Interviewer: The target is the Holliday junction branch migration complex subunit RuvB from Lactobacillaceae.

Target sequence: MPPFTLIGATTRAGMLSQPLRDRFGIVEHMAYYNTDELATIILRSADVFGTSISEQGAYELARRSRGTPRIANRLLKRVRDFAIVNGASEITDETVDYALKLLKVDKMGLDQIDHKILHTMIDFYNGGPVGVNTIAANIGEEVETIESMYEPYLLQIGFIQRTPRGRQVAPLAYEHLHIPYPNKE

Starting minibinder: QRRREIDDAFDRMMDRFDAAELAVRRARRRRGGSAEDAAADEAELDRIYLRLFDEFYEEVERIRQ

Structure prediction before any mutation:
Amino acid sequence: MPPFTLIGATTRAGMLSQPLRDRFGIVEHMAYYNTDELATIILRSADVFGTSISEQGAYELARRSRGTPRIANRLLKRVRDFAIVNGASEITDETVDYALKLLKVDKMGLDQIDHKILHTMIDFYNGGPVGVNTIAANIGEEVETIESMYEPYLLQIGFIQRTPRGRQVAPLAYEHLHIPYPNKE
Amino acid sequence: QRRREIDDAFDRMMDRFDAAELAVRRARRRRGGSAEDAAADEAELDRIYLRLFDEFYEEVERIRQ
Repeated sequence: MPPFTLIGATTRAGMLSQPLRDRFGIVEHMAYYNTDELATIILRSADVFGTSISEQGAYELARRSRGTPRIANRLLKRVRDFAIVNGASEITDETVDYALKLLKVDKMGLDQIDHKILHTMIDFYNGGPVGVNTIAANIGEEVETIESMYEPYLLQIGFIQRTPRGRQVAPLAYEHLHIPYPNKE
Repeated sequence: QRRREIDDAFDRMMDRFDAAELAVRRARRRRGGSAEDAAADEAELDRIYLRLFDEFYEEVERIRQ
């Protein structure tokens, strides 16, 4: 029996997640969502919240949501709350950019812990290889938090790589941080 | 107001997800989890999120009737 036969799932799945469920399979979906998929989710969620968001605003928010619908929806509500406080009638890409800067979420969706991970690896371990236990100890986070909440996205976007000797910062991360890549020789 | 009810429903859904996430991660920590266990945990959390979001959406439809 297909998963989409759950009670009430047809209408609700069709309104929010049916296209994504069809593309990726509900039970087996472990991949991150791309920007178009997240923007679709954000536009539908904004309609549910009764919030006006421009298409550009939805895409800007999607780019910063780490490929994750739960983060996208959490950020959408927070950006809406900022927009209400600031008297904005519509969430635009400018609104999103301003609000997420205040929330310390950069243009790729990296937060302060993501930055600590990358800078620790670069500044103290020459970009790696370095073990996750060592990274965790240096930034004062639990290994599980890094491995489950931060590392998977950093791997997915190509900012870090796993090697037999540990984690290593990739050139894309150096570019994002505006740090010269130390060598290719 | 209906907007307030929808916001409250969303907050309840996210609280339920946060509680589930904590429970899943505590269970992994007690078992001394591996990298493979972490990936399985993330897949389970995605399934939980999708189920909770479906329930939230159902509640919103009831609020808007």

Designer: Every structure and outcome here is a computed prediction, with no binding measured.

Interviewer: The first trial makes p.Asp46Tyr and p.Arg64Lys in the binder's second helix. Asp46 forms a salt bridge with target Arg70, while Arg64 rests on target Val48 and hydrogen-bonds to the backbone there and at Asp47. What happens?

Designer: Predicted binding is weaker, and the variant has no reliable placement. Tyrosine removes a complementary charge and lysine offers fewer hydrogen-bonding options than arginine, so either could be responsible. The starting design remains the baseline.

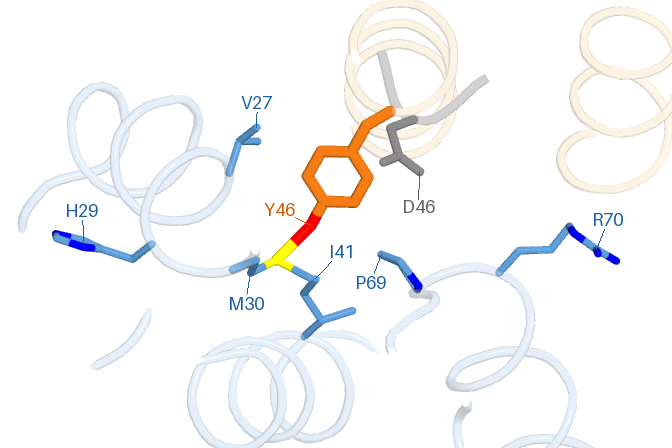
Binder p.Asp46Tyr near target Met30, Pro69 and Arg70, with the old side chain gray, the new one orange and target residues blue. Only one of the repeated predictions is pictured each time, with dashes for its possible hydrogen bonds; a bond that most other predictions lack is treated as absent in the text.

Interviewer: Next come p.Met14Glu in the first helix and p.Phe53Leu in the second. Met14 only grazes target Arg70 and Arg74, and Phe53 brushes target Ser45 and Asn73.

Designer: The pair is predicted to improve binding greatly and becomes the baseline. Glu14 lies against target Arg74 and forms a salt bridge with it, while Leu53 lightly touches target Ile41 and Asn73. The binder shifts, bringing its Leu50 onto target Tyr33 and letting its Tyr57 hydrogen-bond to target Ser45. An acid suits those arginines, and the smaller leucine may help the helix settle, but their contributions cannot be separated.

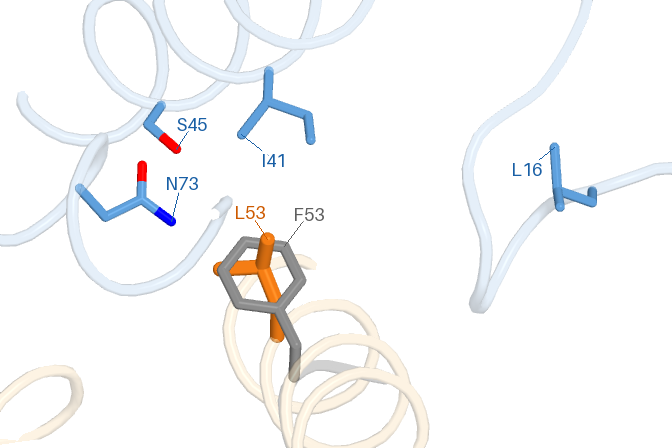
Binder p.Phe53Leu with target Ile41, Ser45 and Asn73.

Interviewer: What about p.Ala35Leu with p.Leu50Asp? Ala35 skims target Glu147 and Arg162, and Leu50 sits against target Tyr33 and Pro69.

Designer: Predicted binding is much weaker, with no dependable pose. Pressing a charge against those two rings is probably costly, although the added bulk at binder position 35 could also matter.

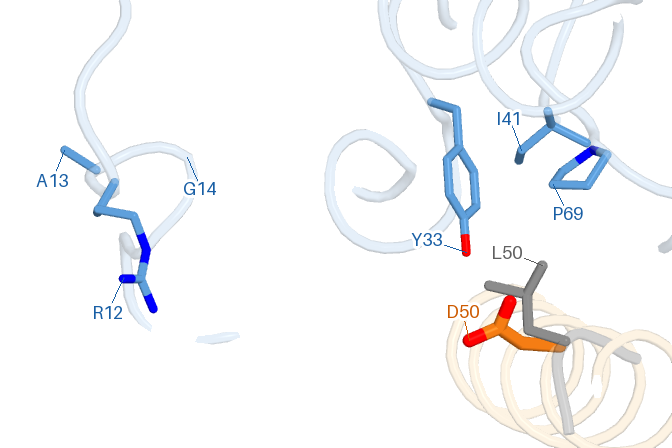
Binder p.Leu50Asp with target Tyr33, Ile41 and Pro69.

Interviewer: Then we have p.Tyr49Phe and p.Tyr57Leu. Tyr49 lies on target Pro69 and Arg70 and hydrogen-bonds to Asn73. Tyr57 covers target Arg44, Ser45 and Val48, with its hydrogen bond to Ser45.

Designer: Together they are predicted to impair binding severely, and the binder's position becomes uncertain. Both hydroxyls disappear, along with the ring at 57. These tyrosines may anchor the helix by combining broad packing with a directional bond.

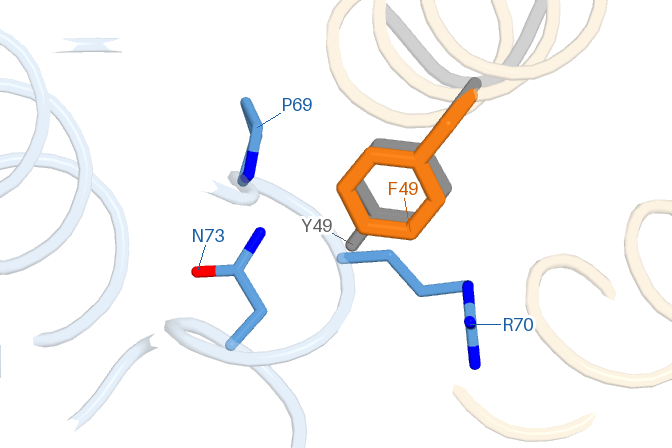
Binder p.Tyr49Phe, with the variant laid onto the earlier design's pose, beside target Pro69, Arg70 and Asn73.

Interviewer: Another trial combines p.Ala39Glu and p.Tyr49His. Ala39 has no consistent partner, and Tyr49 has the contacts just described.

Designer: Predicted binding is far weaker, again without a trustworthy pose. Histidine can hydrogen-bond, but it is shorter and may be unable to reach target Asn73 while covering Pro69. An effect of the new glutamate cannot be excluded.

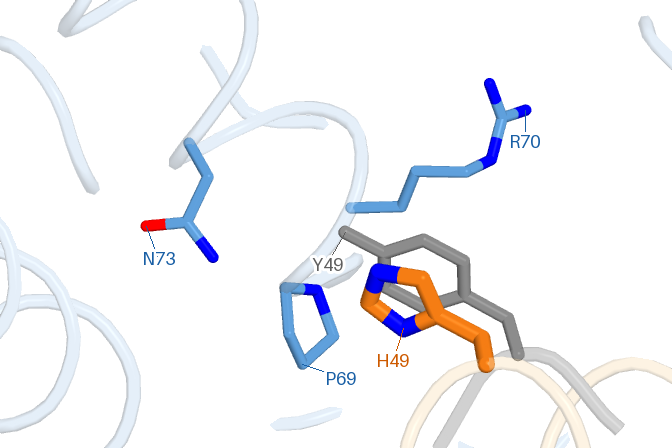
Binder p.Tyr49His with target Pro69, Arg70 and Asn73.

Interviewer: How do p.Arg25His and p.Tyr49Asp fare? Arg25 leans on target Glu144 and hydrogen-bonds to Ser148, and Tyr49 again spans target Pro69, Arg70 and Asn73.

Designer: They are predicted to impair binding heavily. In a shifted pose, His25 meets target Ser148 and Met149, and Asp49 keeps only the Arg70 contact. Binder Arg28 also loses a salt bridge to target Glu144. With phenylalanine, histidine and aspartate all in poorer variants, position 49 seems to need both tyrosine's reach and its hydroxyl, though each came with another substitution.

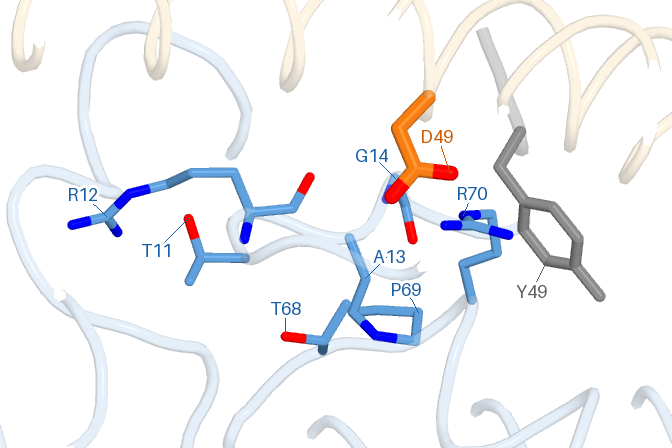
Binder p.Tyr49Asp with target Thr68, Pro69 and Arg70.

Interviewer: Now take p.Asp11Asn and p.Leu53Phe. Asp11 forms a salt bridge with target Lys77, and Leu53 is in slight contact with target Ile41 and Asn73.

Designer: Predicted binding is much weaker. Asn11 has no steady partner, and Phe53 presses on target Ser45. The binder moves, and its Tyr57 loses the Ser45 hydrogen bond and its contact with target Arg44. New salt bridges from binder Glu42 and Asp46 to target Arg70 do not compensate. The larger ring may displace Tyr57, but the lost charge at 11 is also a plausible cause.

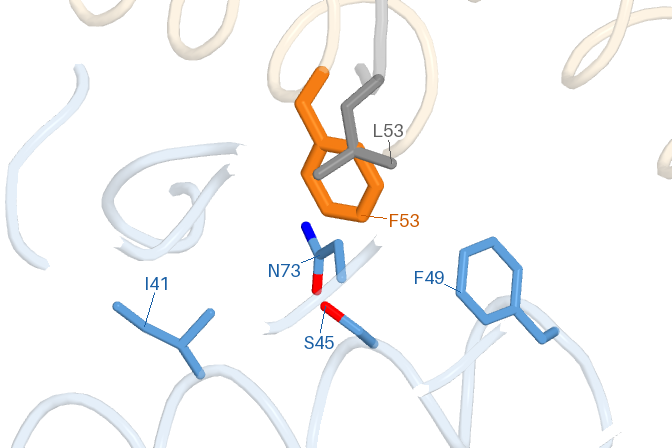
Binder p.Leu53Phe with target Ile41, Ser45, Phe49 and Asn73.

Interviewer: And p.Phe17Leu with p.Arg47Pro? Phe17 rests on target Arg70, while Arg47 makes a salt bridge to target Glu28.

Designer: This trial is predicted to impair binding sharply. Leu17 still meets Arg70, but Pro47 has no lasting contact. The pose changes, breaking the salt bridge from binder Asp11 to target Lys77 and putting binder Asp7 near the like-charged target Asp81. Proline lacks the backbone hydrogen that a helix needs, so distortion of the second helix is a likely contributor.

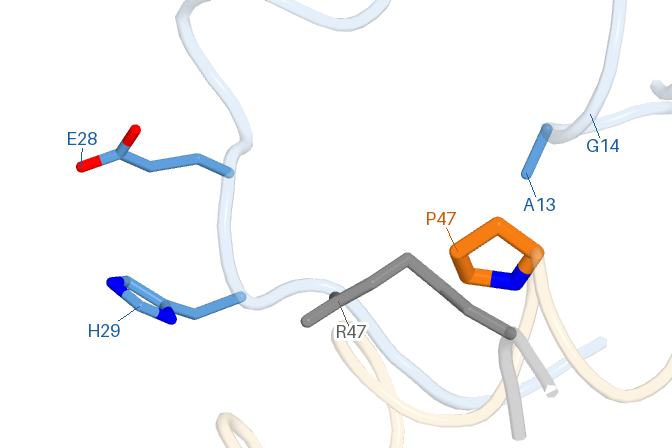
Binder p.Arg47Pro with target Glu28 and His29.

Interviewer: Consider p.Glu14Asp and p.Leu45Ile. Glu14 both packs against and pairs with target Arg74, whereas Leu45 has no regular contact with the target.

Designer: Predicted binding is weaker. The pose shifts and Asp14 keeps the salt bridge but loses the packing, which suggests that length matters as well as charge. Ile45 makes no steady contact, but isoleucine, like aspartate, is less suited to a helix than the residue it replaces.

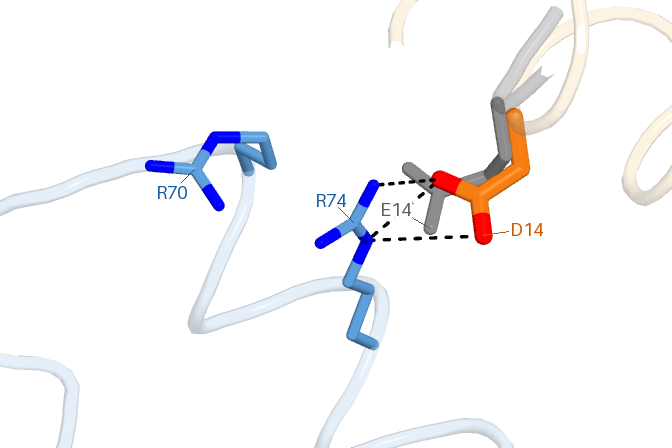
Binder p.Glu14Asp with target Arg70 and Arg74.

Interviewer: What follows from p.Glu14Leu and p.Leu50Phe, given that Glu14 engages target Arg74 and Leu50 lies on target Tyr33 and Pro69?

Designer: Predicted binding is far weaker, and no convincing pose emerges. Leucine cannot pair with arginine's charge, and phenylalanine may be too bulky at 50. Either could account for it.

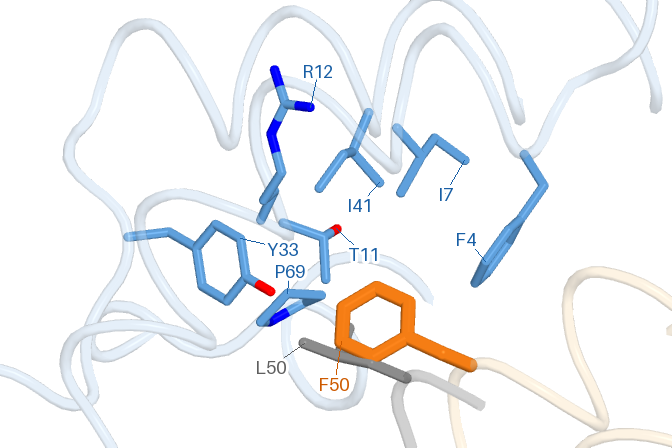
Binder p.Leu50Phe with target Tyr33, Ile41 and Pro69.

Interviewer: The next pair is p.Glu42Gln and p.Asp54Glu, both in the second helix. In the baseline, Glu42 touches target Ser148 and Asp54 touches target Met15.

Designer: Predicted binding is stronger, and this becomes the baseline. The binder repositions so that Gln42 rests on target Tyr32 and Glu54 just reaches target Arg44, while binder Arg25 gives up its hydrogen bond to target Ser148. A neutral amide may sit better by an aromatic ring, and glutamate favors helices more than aspartate does, but the contacts do not clearly explain the gain.

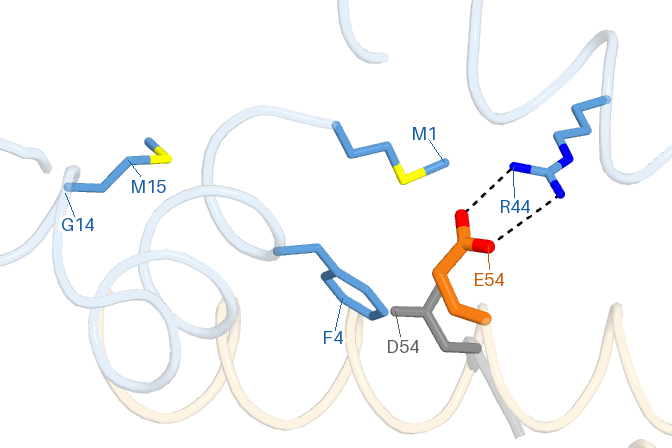
Binder p.Asp54Glu with target Met15 and Arg44.

Interviewer: What of p.Arg30Ala and p.Ala35Gly? Arg30 has no stable target partner, and Ala35 only brushes target Arg162.

Designer: Predicted binding is essentially unchanged, so the baseline stays. Ala30 remains free of the target, Gly35 makes a backbone hydrogen bond to Arg162, and binder Gln42 leaves target Tyr32. These changes may be peripheral, or they may cancel out.

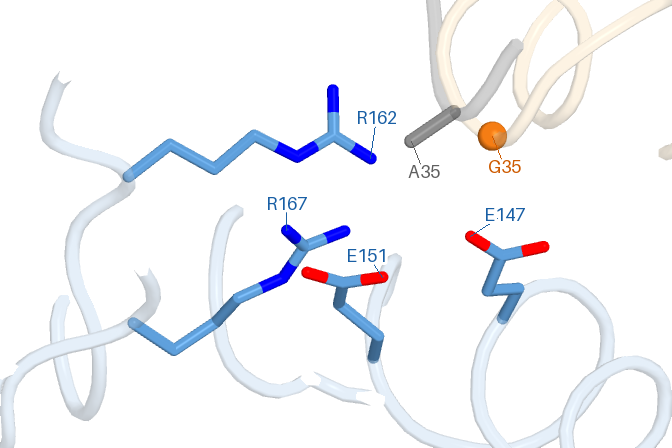
Binder p.Ala35Gly with target Glu147, Glu151 and Arg162.

Interviewer: Then come p.Asp7Leu and p.Leu50Gln. Asp7 lies against target Lys77 and forms a salt bridge with Arg80, and Leu50 has its contacts with target Tyr33 and Pro69.

Designer: These are predicted to impair binding greatly. Leu7 touches target Phe49, Lys77 and Arg80 without the salt bridge, and Gln50 trades its packing for a hydrogen bond to Tyr33. The binder shifts and picks up contacts elsewhere, but its Ile6, Gln42 and Asp46 come off target Phe49, Tyr32 and Tyr33, respectively. Aspartate, phenylalanine and glutamine at 50 all appear in much poorer variants, suggesting a need for a medium-sized nonpolar residue, though none is tested alone.

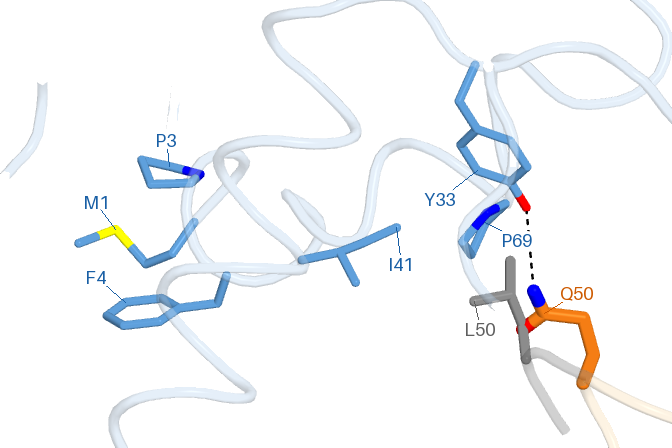
Binder p.Leu50Gln with target Tyr33, Ile41 and Pro69.

Interviewer: How about p.Glu5Arg with p.Ala39Glu? Neither original residue has a steady contact with the target.

Designer: Predicted binding stays about level, and neither is carried forward. Arg5 finds no partner, and Glu39 merely grazes target Met30 and Ala31. Since glutamate seems tolerated here, His49 is the likelier cause of the earlier loss with p.Ala39Glu, although the baseline has since changed.

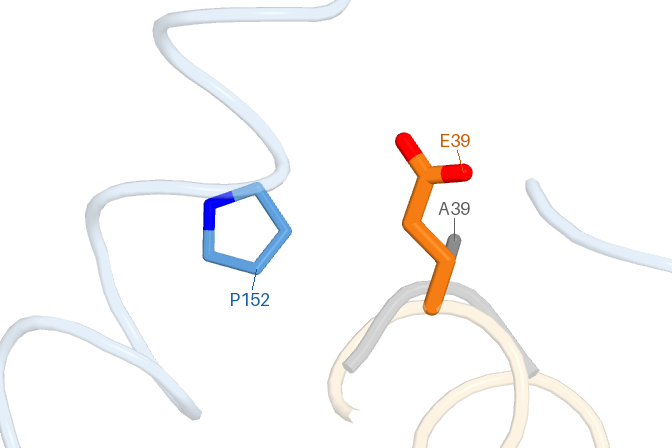
Binder p.Ala39Glu with target Pro152.

Interviewer: And p.Phe17Tyr with p.Arg29Asn? Phe17 lies on target Arg70, and Arg29 has a salt bridge to target Glu144.

Designer: There is little change in predicted binding, and the baseline holds. Tyr17 keeps the Arg70 contact, Asn29 hydrogen-bonds to Glu144, and binder Gln42 again loses target Tyr32. Either ring can presumably lie against arginine, and a neutral polar partner may suffice for Glu144.

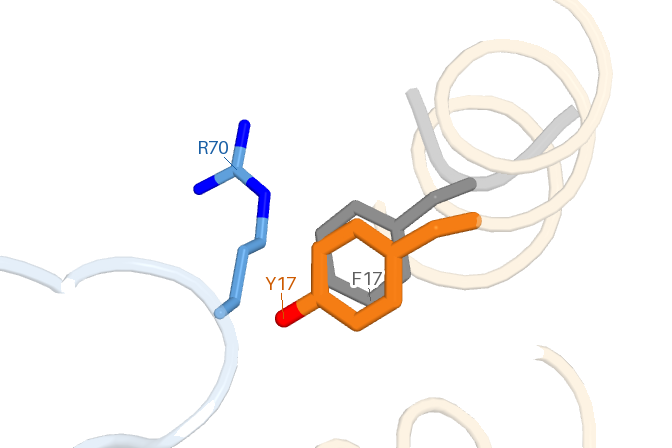
Binder p.Phe17Tyr with target Arg70.

Interviewer: Which design is best overall?

Designer: The one carrying p.Met14Glu, p.Glu42Gln, p.Phe53Leu and p.Asp54Glu. Its predicted binding is far stronger than the starting design's, and its interface is modelled with confidence.

Final minibinder: QRRREIDDAFDRMEDRFDAAELAVRRARRRRGGSAEDAAADQAELDRIYLRLLEEFYEEVERIRQ

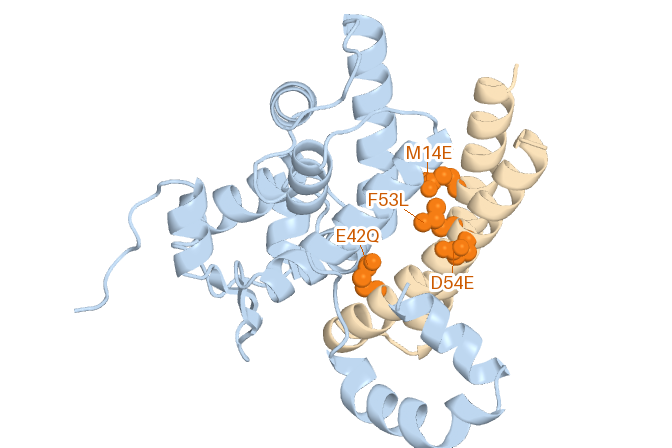
The whole final complex, with the target pale blue, the binder pale orange and side chains that differ from the start as orange spheres.

Interviewer: So what does this target want from a binder?

Designer: The predictions favor acids along the first helix, facing the target's basic residues. In this design, Asp7 pairs with target Arg80, Asp11 with Lys77, Glu14 with Arg70 and Arg74, and Asp18 with Arg70. The longer glutamate appears preferable at 14. Between these acids, binder Phe10 covers target Phe49, Asn73 and Lys77, and an aromatic ring at 17 lies on Arg70.

On the second helix, they favor tyrosines at 49 and 57, which pack while hydrogen-bonding to target Asn73 and Ser45. Leucine suits 50, against target Tyr33 and Pro69, and probably 53. Binder Phe56, Val60 and Arg64 gather around target Val48. Gln42 and Glu54 are favored as a pair, while binder positions 5, 29, 30, 35 and 39 tolerate at least some change.

Because the substitutions come in pairs, individual effects remain inferences. Still, the predictions argue against replacing either tyrosine, putting polar or bulky residues at 50, neutralizing the first helix's acids or introducing proline within a helix.